Biochemist: The ribonuclease P protein component from Bacillales presents exposed aromatic and aliphatic side chains among amides and positive charges. How can a minibinder cover the greasy part while satisfying its polar border?

The target sequence is: MKKKNRIKKNEDFQQVFKKGKSIANRQFVIYTLHRAEEKEFRLGLSVSKKIGNAVTRNRVKRLVKQIFLEEKDFLSTGKDYIVIARKPAAELNYEEVRNSLFHLFKKARLLTKKKNGEK

The starting binder is: QLPEPSPAFVTRVVRRAFAQGDAGRARLVRLLRENGFPVEPDADEADIARMMKHIPADELAEEEARQ

The predicted pose of the binder on its target:
């Protein structure tokens, strides 16, 4: 994932927690904050230490990043997203992670009906 | 499963931890960080309460028992 699509500053992370909206299911919490100046999304990732060892945590992070990249053209833009992976996410394969994230994307209305930038 | 705690339960536990001063606040910060919330060490009560709503209810109950 490119640096321009990552939240880097702790201050920016904290603003999303302070001012953003949150939604959750059993596996993930998603925070969102609208950023009027941004045309692309940015992603921050955090994984509960309860998920397991570093190998498991990095695998879950990689799967979440992959799904955000795959759906880049359909995810609501101009937002900062923070995804927190909960303990049950440790057991999920790619398709299960995708389905769980899509459950939250739909519930929070984060998917566009058209590819971003199309008329 | 991982039900979210009620707002009243969150408020009670957070308020009581803050009333216990630095030690109580530090326990909440540790609990949040263990659950993947990168909370700042100096986060205020409102910020902590907003994050605590997503802490599993059984973990919140463990904290309450410690208070």
């Amino acid at each position: 994932m490119k640096k321009k699509n990552r939240i880097k500053k702790n201050e920016d992370f904290q603003q999303v927690f302070k001012k953003g909206k949150s939604i959750a299911n059993r596996q993930f919490v998603i925070y969102t904050l609208h950023r009027a100046e941004e045309k692309e999304f940015r992603l921050g990732l955090s994984v509960s230490k309860k998920i397991g060892n570093a190998v498991t945590r990095n695998r879950v992070k990689r799967l979440v990043k992959q799904i955000f990249l795959e759906e880049k053209d359909f995810l609501s833009t101009g937002k900062d997203y923070i995804v927190i992976a909960r303990k049950p996410a440790a057991e999920l394969n790619y398709e299960e992670v995708r389905n769980s994230l899509f459950h939250l994307f739909k519930k929070a209305r984060l998917l566009t009906k058209k590819k971003n930038g199309e008329k | 499963q991982l039900p979210e705690p009620s707002p009243a339960f969150v408020t009670r536990v957070v308020r009581r931890a803050f009333a216990q001063g630095d030690a109580g606040r530090a326990r909440l910060v540790r609990l949040l960080r263990e659950n993947g919330f990168p909370v700042e060490p100096d986060a205020d009560e409102a910020d902590i309460a907003r994050m605590m709503k997503h802490i599993p209810a059984d973990e919140l109950a463990e904290e309450e028992a410690r208070q």

Structural biologist: The structures and binding effects are all computed rather than measured, so they may be mistaken. Initially, binder F37 rests against target Y31 and I84, while binder P38 and M51 meet target F17. The backbone of binder E34 and G36 hydrogen-bonds to target S48 and S46, respectively.

Biochemist: What does F9L/D47T do?

Structural biologist: It is expected to help and becomes the baseline. In binder helix 3, D47 only grazes target K18, whereas T47 sits against target F17. Threonine's methyl group plausibly suits that ring. Binder position 9 has no lasting contact either way, but the two mutations are not separated.

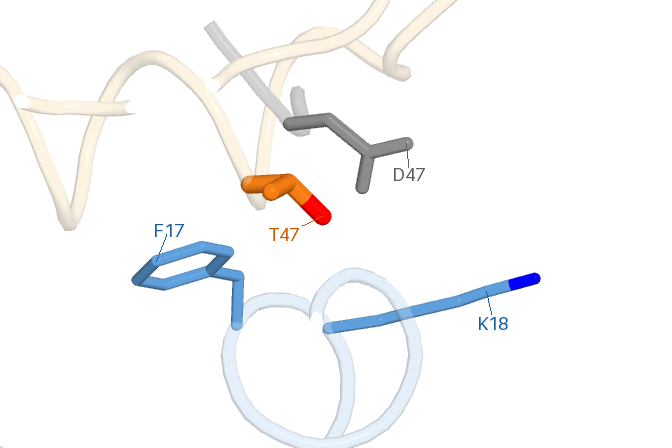
D47T near target F17 and K18, with the old side chain gray, the new one orange and target residues blue. Dashes in these pictures mark polar contacts in a single prediction; only those that persist from model to model count as bonds in the text.

Biochemist: What about M51Y?

Structural biologist: That mutant is far inferior by the score. Tyrosine keeps methionine's contact with target F17 and adds target Y31, but binder T47 loses F17 and binder P38 loses target S46. The rigid ring may crowd its neighbours.

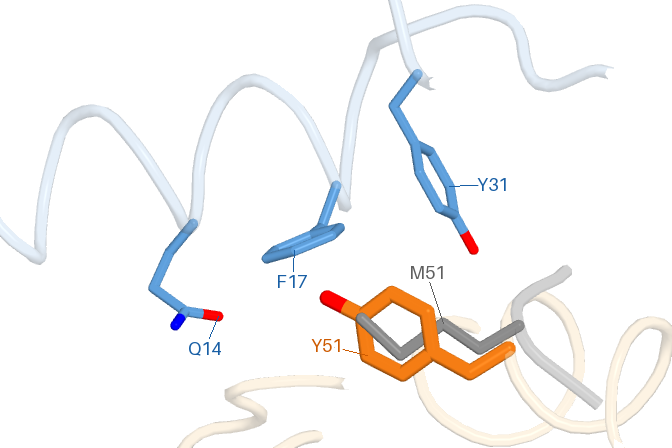
M51Y beside target Q14, F17 and Y31.

Biochemist: And E40Y/T47G?

Structural biologist: The pair is expected to hurt. Tyrosine spreads across target Q14, F17 and K18 but gives up glutamate's hydrogen bond to target N10, while glycine loses threonine's contact with F17. Either loss could matter, and glycine may also loosen the helix.

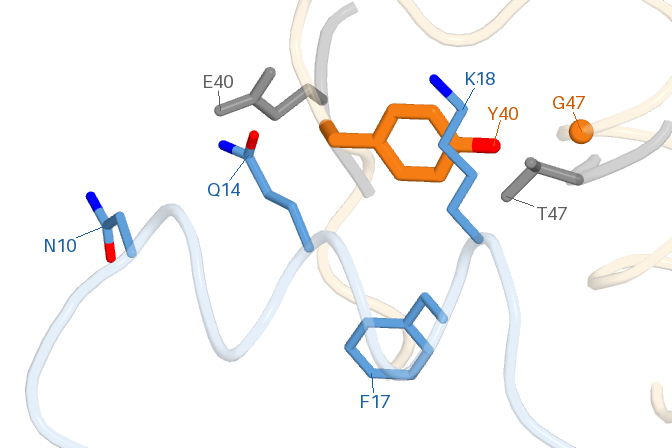
E40Y/T47G with target N10, Q14, F17 and K18.

Biochemist: How does R50L fare?

Structural biologist: It is expected to hurt badly. Binder R50, in helix 3, donates a hydrogen bond to the backbone of target K18. Leucine touches that residue but has no side-chain donor, which probably explains the cost. Binder T47 also slips off target F17.

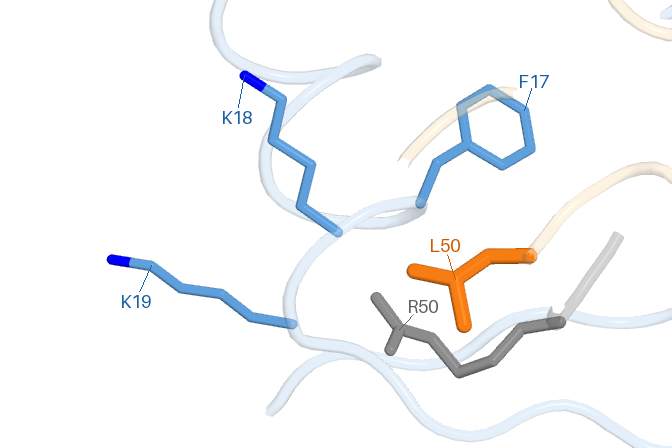
R50L near target F17, K18 and K19.

Biochemist: What happens with E34S/R50I?

Structural biologist: It is inferior by the score. Serine preserves the bond to target S48, which uses the binder's backbone, and adds a backbone bond with target K49. Isoleucine cannot replace arginine's bond to target K18, making it the likelier culprit.

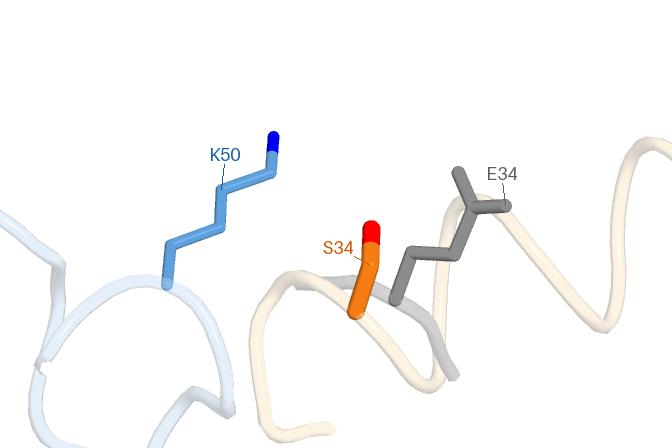
E34S beside target K50.

Biochemist: And E40N?

Structural biologist: This mutant is superior by the score and is carried forward. Like glutamate, this loop asparagine hydrogen-bonds to target N10 and lies against target Q14, but it also bonds to Q14 through both side chain and backbone. An amide can donate as well as accept, which seems to suit the target's own amides.

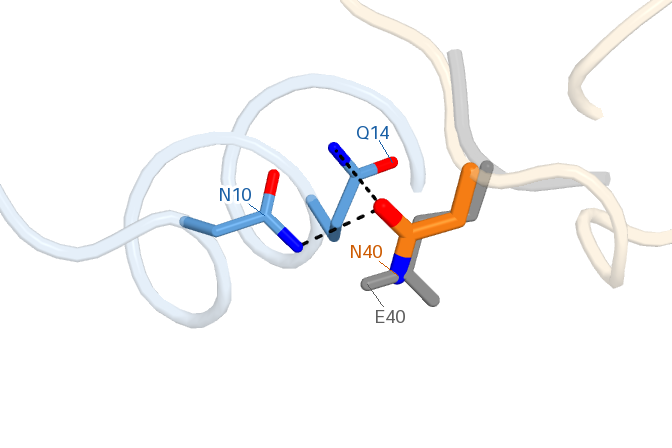
E40N with target N10 and Q14.

Biochemist: What does T47W do?

Structural biologist: It is expected to hurt considerably. Tryptophan reaches beyond target F17 to target Q14 and K18, yet other contacts disappear, including binder P38 with target F13 and binder L2 with target P88. Its bulk may shift the binder's seating.

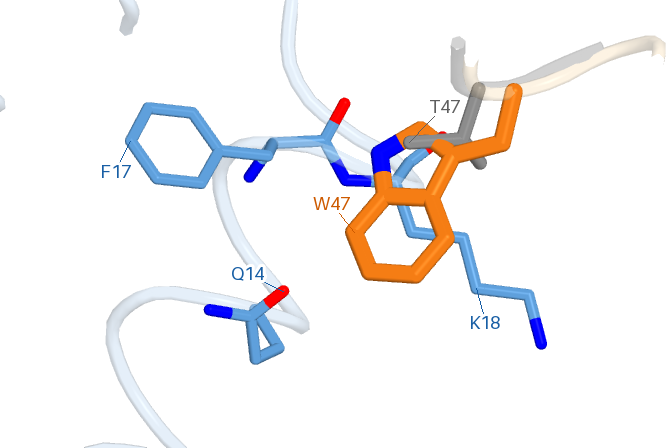
T47W beside target Q14, F17 and K18.

Biochemist: How about Q1E/F37S/E59F?

Structural biologist: It is about level by the score, so the baseline stays. Binder position 1 still only brushes target R26. Serine gives up most of phenylalanine's contact with target Y31 and I84, and E59F removes a salt bridge to target K50. New contacts, binder M51 with target Y31 and binder T47 with target K18, might compensate, but the tie is not clearly explained.

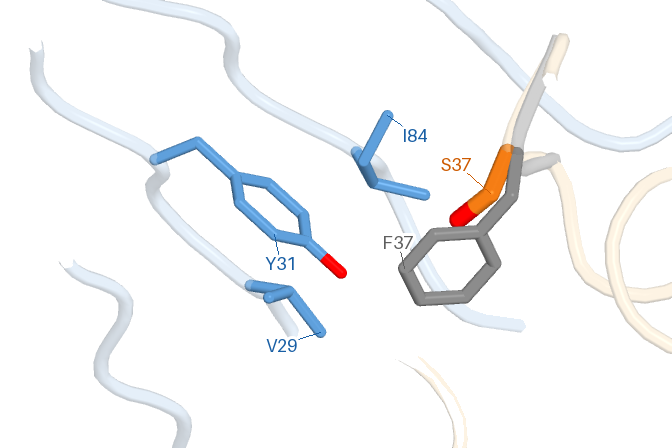
F37S near target V29, Y31 and I84.

Biochemist: And N40E/M51R?

Structural biologist: By the score, it is far inferior. Glutamate loses asparagine's hydrogen bonds and scarcely reaches target N10. Arginine bonds to target Q14 but brings charge against target F17, where methionine offers a nonpolar surface. Both mutations may contribute.

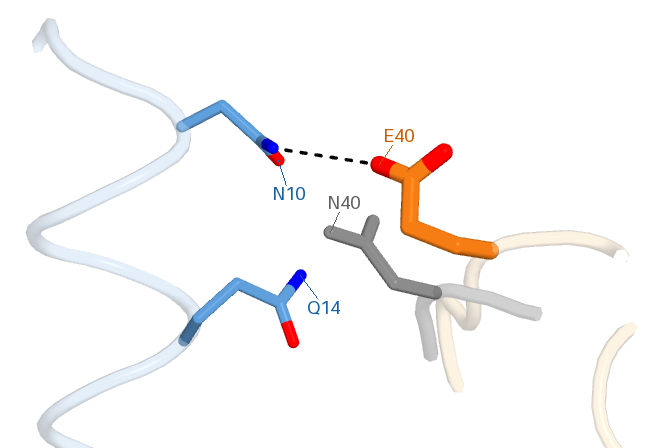
N40E with target N10 and Q14.

Biochemist: What comes of R16K/M51I/M52A?

Structural biologist: It is expected to help, and all three mutations enter the baseline. Isoleucine retains methionine's contact with target F17, perhaps with less flexibility to surrender. Binder positions 16 and 52 have no persistent target contact before or after, so the contacts cannot assign the credit.

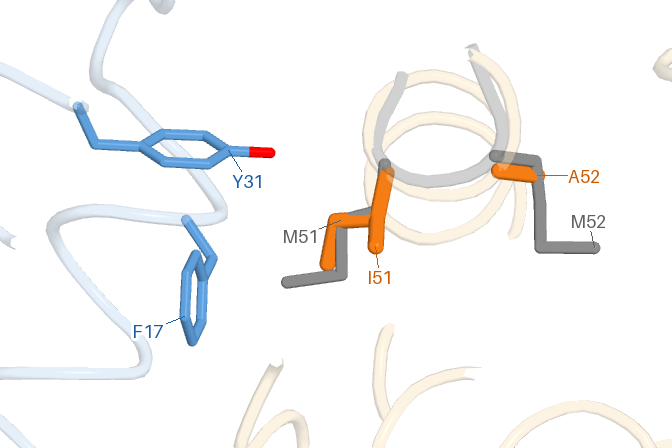
M51I/M52A near target F17 and Y31.

Biochemist: What about N40E/T47S/I55L?

Structural biologist: This mutant is expected to hurt greatly. Glutamate keeps much of asparagine's network but lacks its side-chain bond to target Q14. Serine, without threonine's methyl, only skims target F17. Binder position 55 stays out of contact. These modest changes may not explain the whole drop.

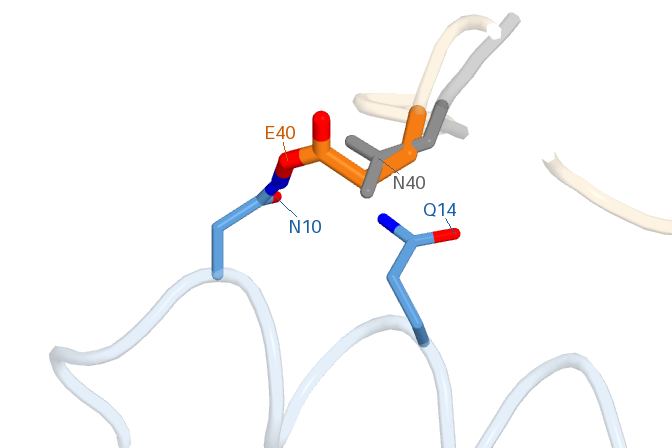
N40E beside target N10 and Q14.

Biochemist: And L2R/N40L/H54E?

Structural biologist: It is inferior by the score. Arginine abandons leucine's contacts with target R86 and P88, and binder L40 cannot form side-chain bonds to target N10 and Q14. H54E trades a hydrogen bond to target S22 for a salt bridge to R86, apparently too little to offset the losses.

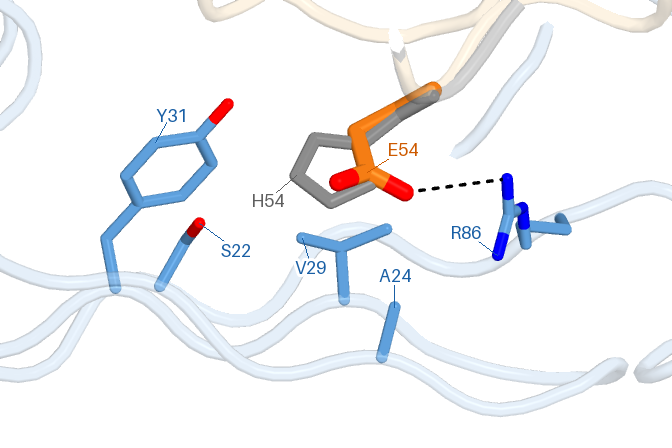
H54E among target S22, A24, V29, Y31 and R86.

Biochemist: How does I51R fare alone?

Structural biologist: It is far inferior by the score. Arginine still touches target F17 and adds a bond to target Q14, but binder F37 loses target V29, and binder P38 loses target F13 and S46. A long, charged side chain here seems to disturb the loop's fit.

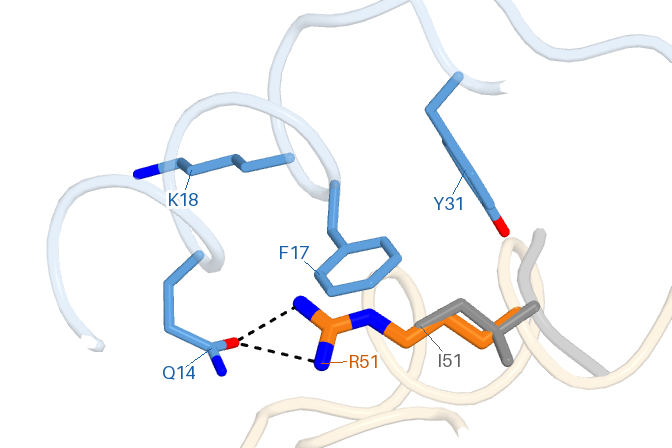
I51R with target Q14, F17, K18 and Y31.

Biochemist: What does L2Q/F37W do?

Structural biologist: It is expected to hurt substantially. Glutamine loses leucine's contacts with target R86 and P88. Tryptophan keeps target V29, Y31 and I84 and adds target F17. The larger ring may fit awkwardly, or the loss at binder position 2 may dominate.

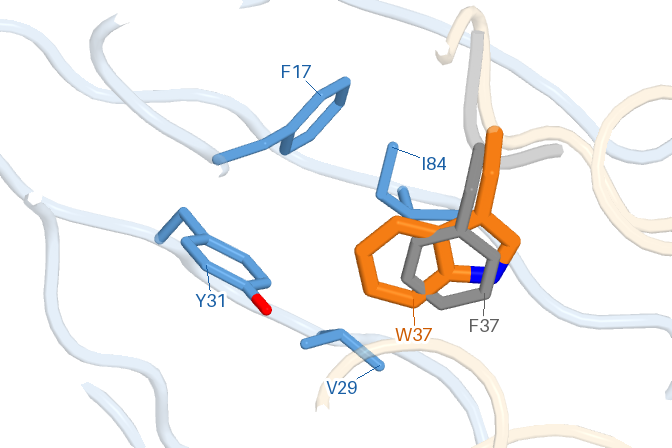
F37W beside target F17, V29, Y31 and I84.

Biochemist: And V39Q?

Structural biologist: That mutation is expected to hurt. The loop valine only grazes target Q14 and F17. Glutamine gains a bond from its backbone to target N10, but neighbouring binder N40 loses its bond to N10 and its backbone bond to Q14, which looks like a poor exchange.

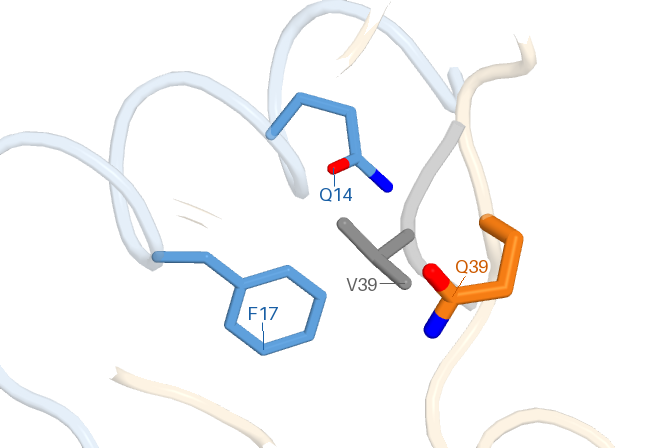
V39Q near target Q14 and F17.

Biochemist: What happens with F37M/R50E/E59R?

Structural biologist: It is far inferior by the score. The binder cannot be placed reliably, so its new contacts are unknown. Chemically, it removes the ring lying on the target's sheet and the donor to target K18, and puts a positive charge where a salt bridge to target K50 needs a negative one.

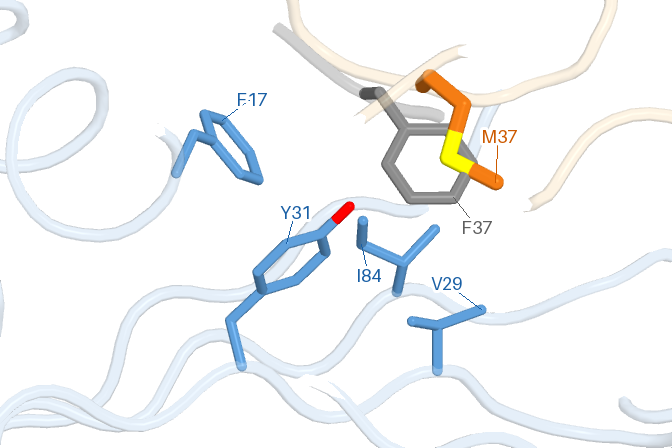
F37M with target F17, V29, Y31 and I84.

Biochemist: How about T47S/I51D/E59V?

Structural biologist: It is expected to hurt severely, again without a trustworthy arrangement of the complex. Binder T47 and I51 both meet target F17 in the baseline, and aspartate is probably a poor partner for that ring. Valine also cannot form the salt bridge to target K50.

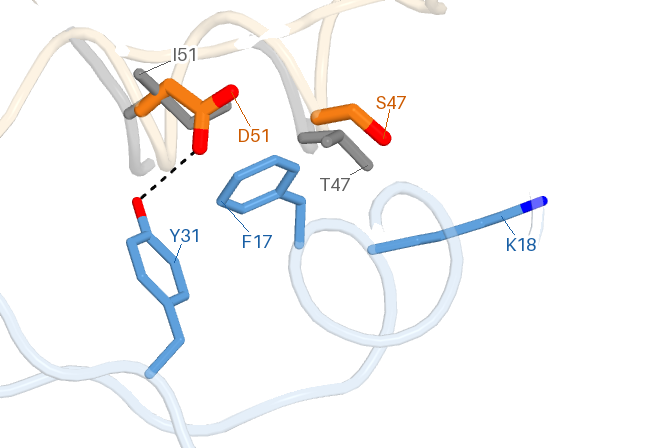
T47S/I51D near target F17, K18 and Y31.

Biochemist: And N35H/H54V?

Structural biologist: This mutant is inferior by the score. Binder position 35 touches target K50 with either residue. Valine keeps the backbone bond to target R86 but loses histidine's bond to target S22 and contact with target V29, plausibly the greater cost.

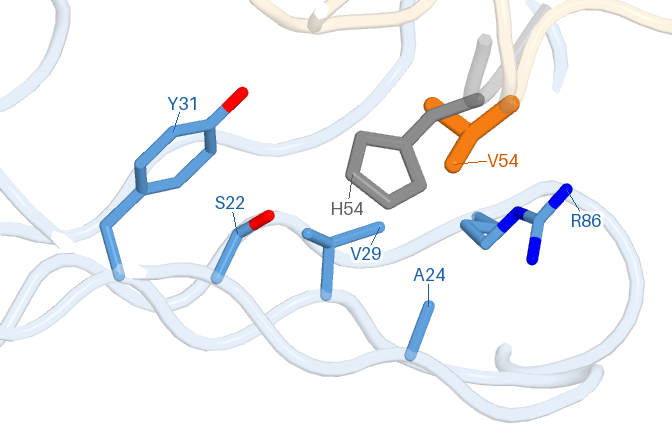
H54V among target S22, A24, V29, Y31 and R86.

Biochemist: Which design is best overall?

Structural biologist: The baseline carrying F9L/R16K/E40N/D47T/M51I/M52A. It is far superior to the start by the score, and its interface is predicted with confidence.

Its sequence is: QLPEPSPALVTRVVRKAFAQGDAGRARLVRLLRENGFPVNPDADEATIARIAKHIPADELAEEEARQ

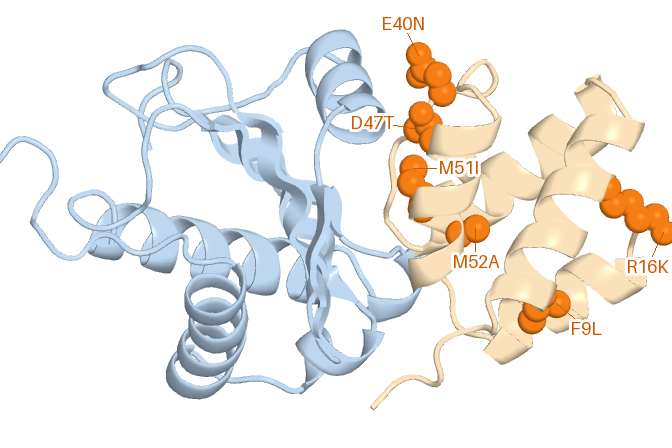
The final complex, with the target pale blue, the binder pale orange and side chains that differ from the start as orange spheres.

Biochemist: What does this target want from a binder?

Structural biologist: The predictions favor compact, uncharged side chains around target F17, supplied by binder P38, T47 and I51. At the polar border, they favor an amide at binder position 40 for target N10 and Q14, and arginine at 50 for the backbone of target K18. Single mutations support both choices.

Binder L2, F37, H54 and E59 extend the interface with an aliphatic chain, an aromatic ring, a hydrogen-bonding ring and an acid. Their evidence comes only from combined mutations, and one mutant replaces both F37 and E59 without evident cost.

The predictions argue against large aromatics at binder positions 47 and 51, charge at 51, aliphatic residues at 50, and loop changes that disrupt the bonds of N40. An added contact is of doubtful value when it displaces those around it.